A helical phenylalanine, surrounded by aspartates, is the landmark of this site on a signal transduction histidine kinase from Alphaproteobacteria. The binder is a 77-residue helical miniprotein. However plausible they look, all structures and binding effects here are computed, not measured.

Target sequence: MGFDLHGRAVLVVEDDFYLADDTRQFLEDAGAEVLGPVSAAEEALSLLEIRRPDCAVVDVNLGAGPSFGLASALQARGIPFVFLTGYDRDIVPAEFRDVPCLQKPVDPGKVVGAIVTLESGARNYSKK

Starting binder: PLEEMRRIVKDVFEENDIDLKEARRAIMKSSEVGFEYLVKYIKDEEDLELLEEVAKNPEDLRLFMALATIVMSEYRR

Backbone model:
Amino acid sequence: MGFDLHGRAVLVVEDDFYLADDTRQFLEDAGAEVLGPVSAAEEALSLLEIRRPDCAVVDVNLGAGPSFGLASALQARGIPFVFLTGYDRDIVPAEFRDVPCLQKPVDPGKVVGAIVTLESGARNYSKK
Amino acid sequence: PLEEMRRIVKDVFEENDIDLKEARRAIMKSSEVGFEYLVKYIKDEEDLELLEEVAKNPEDLRLFMALATIVMSEYRR
């Protein structure tokens, strides 16, 4: 892993235990503090009341169908995030069209890479 | 209150040899399942009385489990 997330807190919201746990491990190996993983939007919202992440990984479909309430809360708080999706990007509302979207099945390393790109544009430039 | 819940969670992880993978699995199933998993380690009667009240309100239950998730990251080794 060539990624560096030391000093960053990343919220992971994903109901697939193995993807969530693999993602957690890859993020922690990159130095991040992982908030979660949690499997539902309401659990993520409760966590946001206690702790502000620097960014988030959010599954579009958390078992009860697509939900965008968490995405709206993250945008309102200025917290950057990426979507994970299983099938069709068409279900993502136009207001989130600029949010990076990774289609499952996705390698946890690619999730970590998307987070690094999203969170630390200045960090990437400073490495030059 | 939030401070008492945080203390209870810290005591659970500090005083017990908890399997972190199994705890994460329980928490990810639901706040109810995660709560039931952790409450097994709680012996203090006053703490249990507090948690009975926490469990009656779904928002309080989710907050307790959010605290547990955050505290658990400190004991990942």

On binder helix 2, K21, R25 and M28 gather around that phenylalanine, target F17, while binder R24 meets the target's own R24. Binder helix 5 lays L63, A66, L67 and I70 over target L47 and I50, flanked by salt bridges from R62 to target E42 and from R76 to target E28. All mutations are in the binder.

## Step 1: helix 5

L to Y at positions 63 and 67, with S to R at 73, gives severely impaired predicted binding. Both leucines originally rest on target I50, and S73 grazes target E33 and V34. The variant cannot be placed reliably, so crowding by the larger side chains is only a guess. The starting design stays.

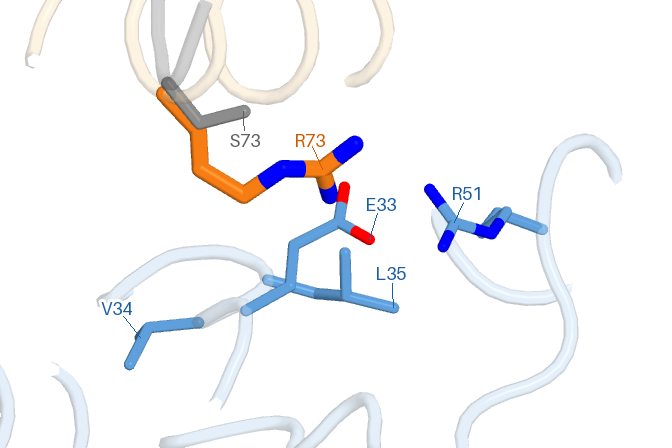
S to R at position 73, overlaid on the earlier pose, with the old side chain gray, the new one orange and target E33, V34, L35 and R51 blue. Here and below, any dashes link polar atoms that lie close in one sampled model; the text counts only contacts that most of the models share.

## Step 2: positions 21, 24, 73

K to R at position 21, R to M at 24 and S to A at 73 are a predicted improvement on the start. R21 stays against target F17 and adds a salt bridge to target D21. Position 24 stops facing target R24 with a like charge and, as methionine, settles against target F17, D21 and P37. A73 remains marginal.

Less repulsion and better packing probably outweigh two lost contacts, S31's backbone hydrogen bond to target E43 and T69's touch on target G36, though no mutation is tested alone. All three carry forward.

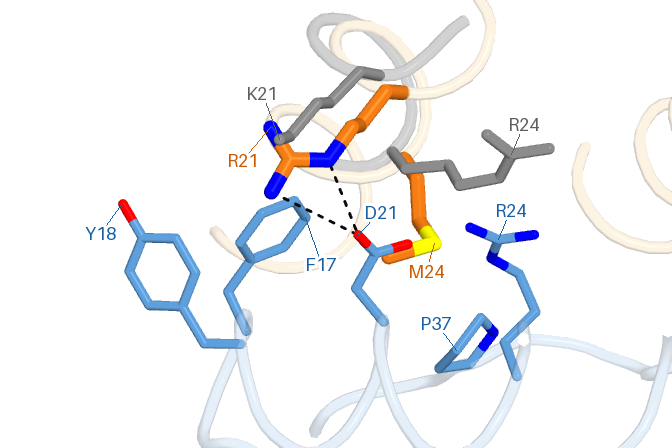
R to M at position 24 and K to R at 21, with target F17, D21, R24 and P37.

## Step 3: three phenylalanines

I read L to F at positions 2 and 63, plus R to F at 62, as a large predicted loss. The rings replace leucines touching target I50 and an arginine paired with target E42. No dependable complex emerges, perhaps because of extra bulk and lost charge.

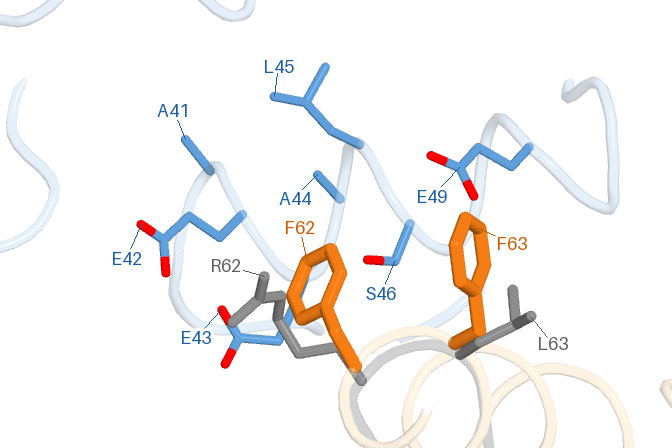
R to F at position 62 and L to F at 63, overlaid on the earlier pose, with target E42, E43, S46 and E49.

## Step 4: positions 24, 28, 63

For M to Y at position 24, M to K at 28 and L to N at 63, expected binding is far lower. The new arrangement is uncertain. Beforehand, M28 nestles among target D15, F17, A20, P37 and S39, and lysine may pay to bury its charge there, although the other mutations also replace packing residues.

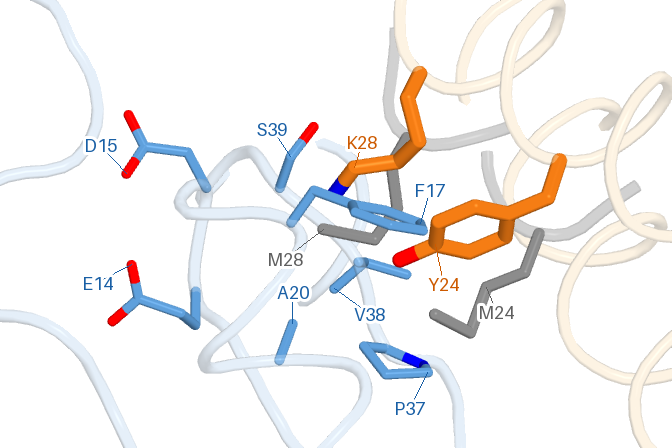
M to K at position 28 and M to Y at 24, with target D15, F17, A20, P37 and S39.

## Step 5: positions 25, 28, 73

Against the best design so far, R to Q at position 25, M to R at 28 and A to L at 73 are predicted to be much worse. There is no trustworthy placement. Again a charge replaces M28, but altering R25, which leans on target F17, or enlarging A73 could also matter.

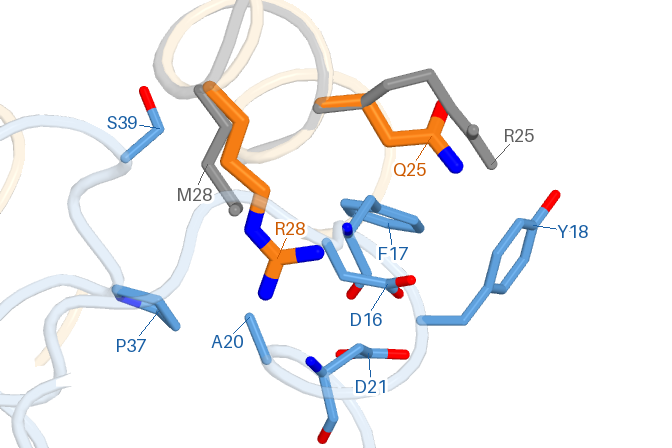
M to R at position 28 and R to Q at 25, overlaid on the earlier pose, with target F17, A20 and P37.

## Step 6: positions 2, 21, 74

With L to P at position 2, R to K at 21 and E to Q at 74, the computed call is greatly weakened binding. Previously L2 touches target I50, R21 pairs with target D21 and E74 skims target E33. The variant finds no clear docking, which these contacts hardly explain, since the starting design docks with K21.

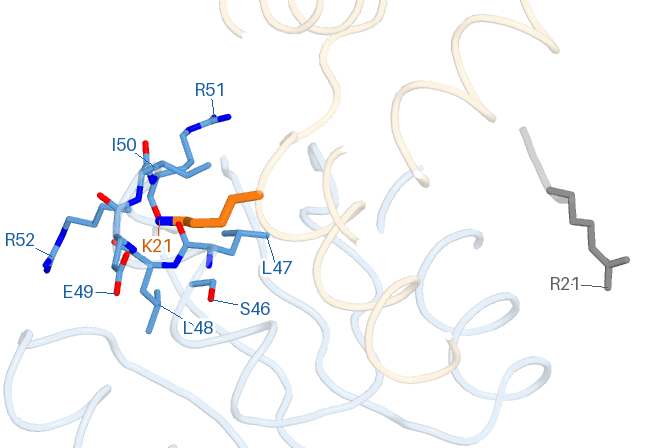
R to K at position 21, overlaid on the earlier pose, with target S46 through R52 drawn.

## Step 7: positions 33, 37, 67

The model returns essentially unaltered binding for V to E at position 33, Y to F at 37 and L to M at 67. The helix 3 positions, 33 and 37, make no lasting target contact either way. M67 takes over leucine's place on target I50, and M24 picks up target A20. The step 2 design stays.

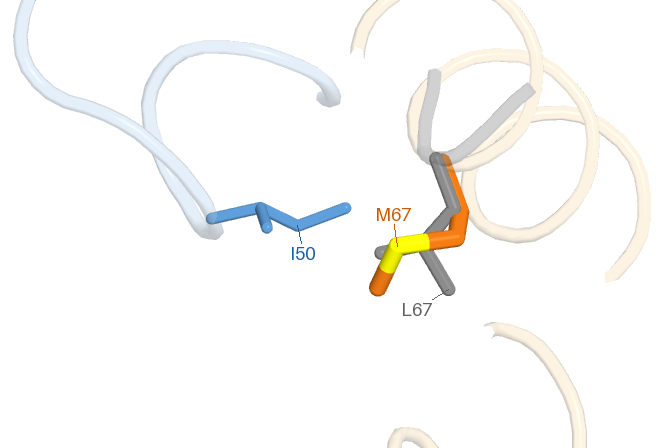
L to M at position 67, with target I50.

## Step 8: positions 63, 73, 76

L to K at position 63, A to M at 73 and R to M at 76 mark a steep predicted regression. In the best design so far, R76 sits near the like-charged target R24 but forms a salt bridge with target E28 and a hydrogen bond to target G36's backbone. Methionine's side chain offers neither, which may help explain why no convincing complex appears.

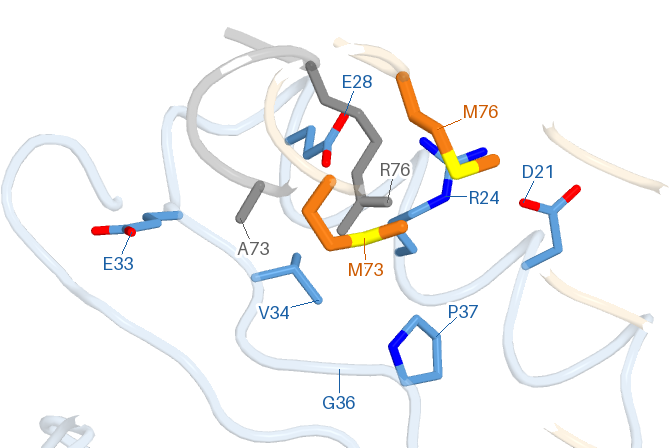
R to M at position 76 and A to M at 73, with target R24, E28, V34 and G36.

## Step 9: positions 24, 62, 63

The way I see it, M to R at position 24, R to P at 62 and L to R at 63 are a loss for modelled binding. Position 24 gives up its packing around target F17 and faces target R24 again, consistent with the repulsion suspected earlier. P62 touches target E42 without a salt bridge, and R63 only brushes target I50, where leucine packed.

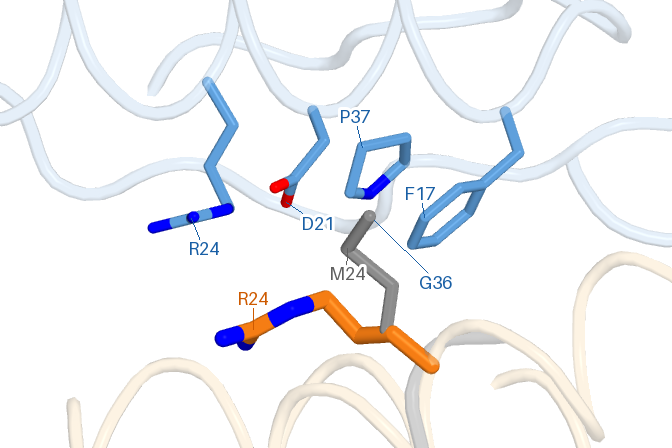
M to R at position 24, with target F17, D21, R24 and P37.

## Step 10: three arginines

For R to F at position 21, R to V at 25 and R to Y at 62, predicted binding is much lower. The binder's placement is unresolved. Removing the partners of target D21 and E42 plausibly hurts on such an acidic surface, and valine has less reach toward target F17.

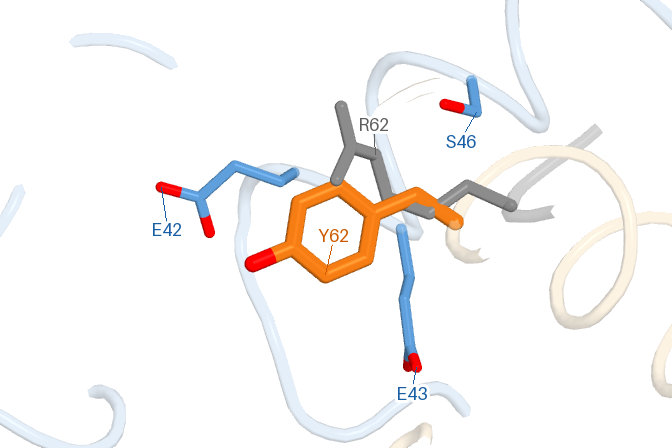
R to Y at position 62, with target E42, E43 and S46.

## Step 11: positions 2, 66, 67

L to M at positions 2 and 67, with A to N at 66, computes as far worse than the best design so far. No reliable geometry results. M67 is tolerated in step 7, so suspicion falls on the others, particularly a larger, polar asparagine where A66 fits against target L47.

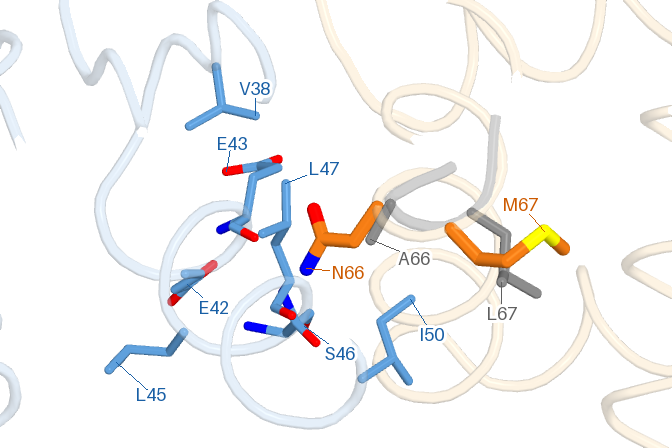
A to N at position 66 and L to M at 67, overlaid on the earlier pose, with target S46, L47 and I50.

## Step 12: positions 59, 67, 70

With E to K at position 59, L to M at 67 and I to V at 70, the prediction is improved binding. K59 only grazes target E49, but exchanging negative for positive charge should suit that neighbourhood. M67 holds target I50, while the smaller V70 keeps target L47 and releases I50 and R51.

L63 gains target S46 and E49, and T69 regains target G36, suggesting that helix 5 seats more snugly. The credit cannot be divided, and all three mutations carry forward.

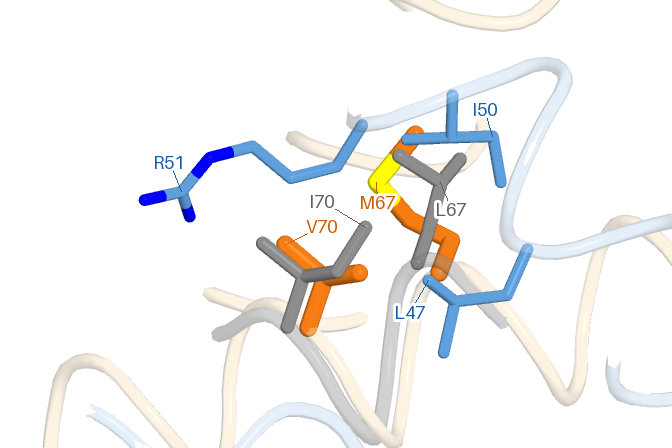
I to V at position 70 and L to M at 67, with target L47, I50 and R51.

## Step 13: positions 30, 37, 62

The model gives badly impaired binding for S to G at position 30, Y to F at 37 and R to F at 62. Loop position 30 still skims target E43, F37 stays off the interface and F62 still meets target E42. Elsewhere, M28 loses target P37 and T69 loses target L47. Lost charge or a looser loop may contribute, but the contacts scarcely explain so large a drop.

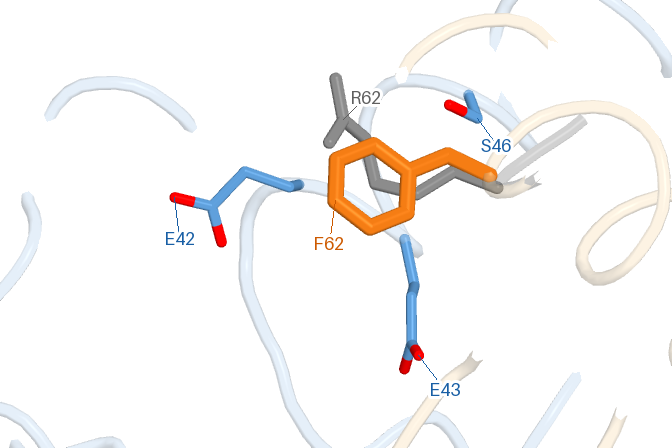
R to F at position 62, with target E42, E43 and S46.

## Step 14: positions 2, 25, 70

L to A at position 2, R to K at 25 and V to M at 70 are a major predicted regression. A2 loses leucine's faint touch on target I50, and K25 keeps target F17. M70 shifts from target L47 to I50 and R51, possibly displacing its neighbours: M67 leaves target I50, T69 leaves target L47 and R76 loses its hydrogen bond to target G36. A new salt bridge from K59 to target E49 does not compensate.

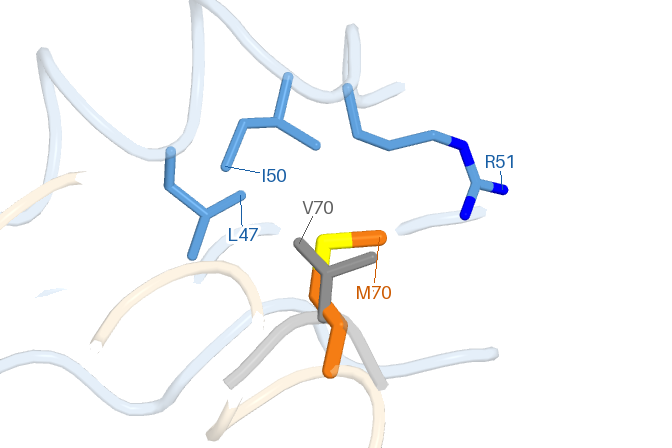
V to M at position 70, with target L47, I50 and R51.

## Step 15: positions 24, 30, 73

I count M to I at position 24, S to D at 30 and A to M at 73 as a heavy loss in expected binding. Without a credible complex, the reasons are speculative. Branched isoleucine may not reproduce methionine's fit on target F17 and P37, D30 may repel target E43, and M73 may crowd target V34.

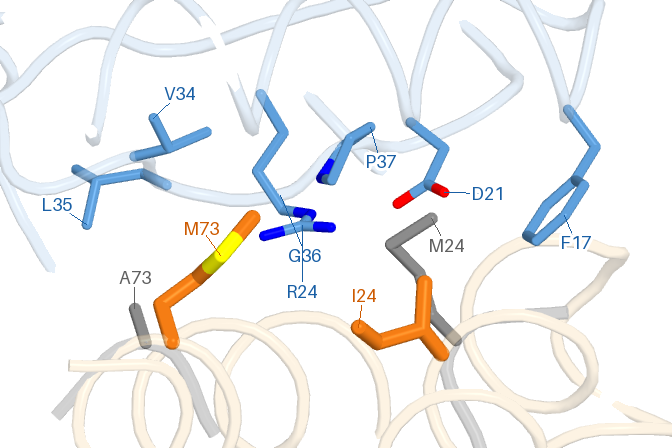
M to I at position 24 and A to M at 73, overlaid on the earlier pose, with target F17, D21, V34 and P37.

## Step 16: positions 21, 62, 63

For R to Y at position 21, R to G at 62 and L to R at 63, computed binding is lower. Y21 touches target F17 and D21 but forfeits the salt bridge, G62 abandons target E42, and T69 slips off target L47. R63 trades packing for a salt bridge to target E49, apparently too little in return.

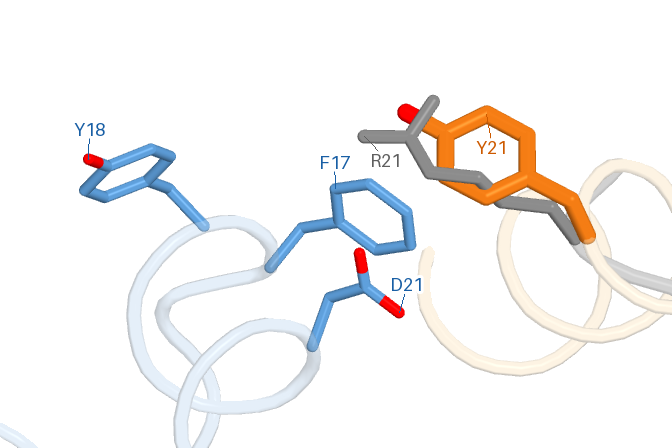
R to Y at position 21, with target F17, Y18 and D21.

## What the target wants

The best design overall comes from step 12, with a confidently modelled interface and far better predicted binding than the start. Its new residues are R21, M24, K59, M67, V70 and A73.

Final binder: PLEEMRRIVKDVFEENDIDLREAMRAIMKSSEVGFEYLVKYIKDEEDLELLEEVAKNPKDLRLFMAMATVVMAEYRR

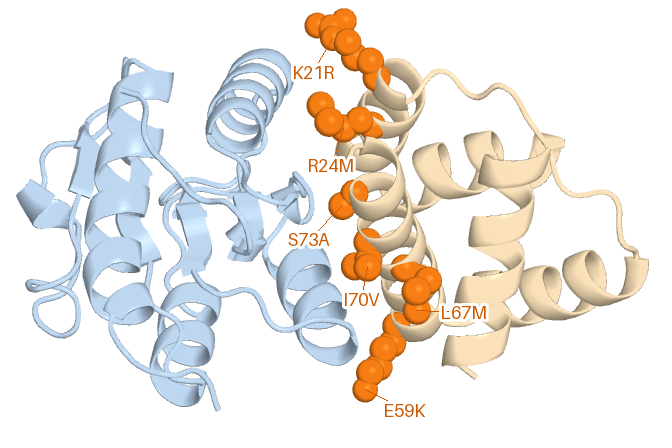
The whole final complex, with the target pale blue, the binder pale orange and side chains that differ from the start as orange spheres.

On binder helix 2, the predictions favor long, flexible side chains around target F17: methionines at 24 and 28, arginine at 25, and an arginine at 21 that also pairs with target D21. On helix 5, they favor small A66 and V70 against target L47, leucine at 63, and methionine or leucine at 67 on target I50. Positive charges flank this patch, with K59, R62 and R76 near target E49, E42 and E28 respectively.

Since the mutations come in groups, the warnings are inferences. The predictions disfavor positive charge at binder positions 24 and 28, removing the arginines that face target acids, aromatic or polar replacements at 63, and extra bulk at 66, 70 or 73.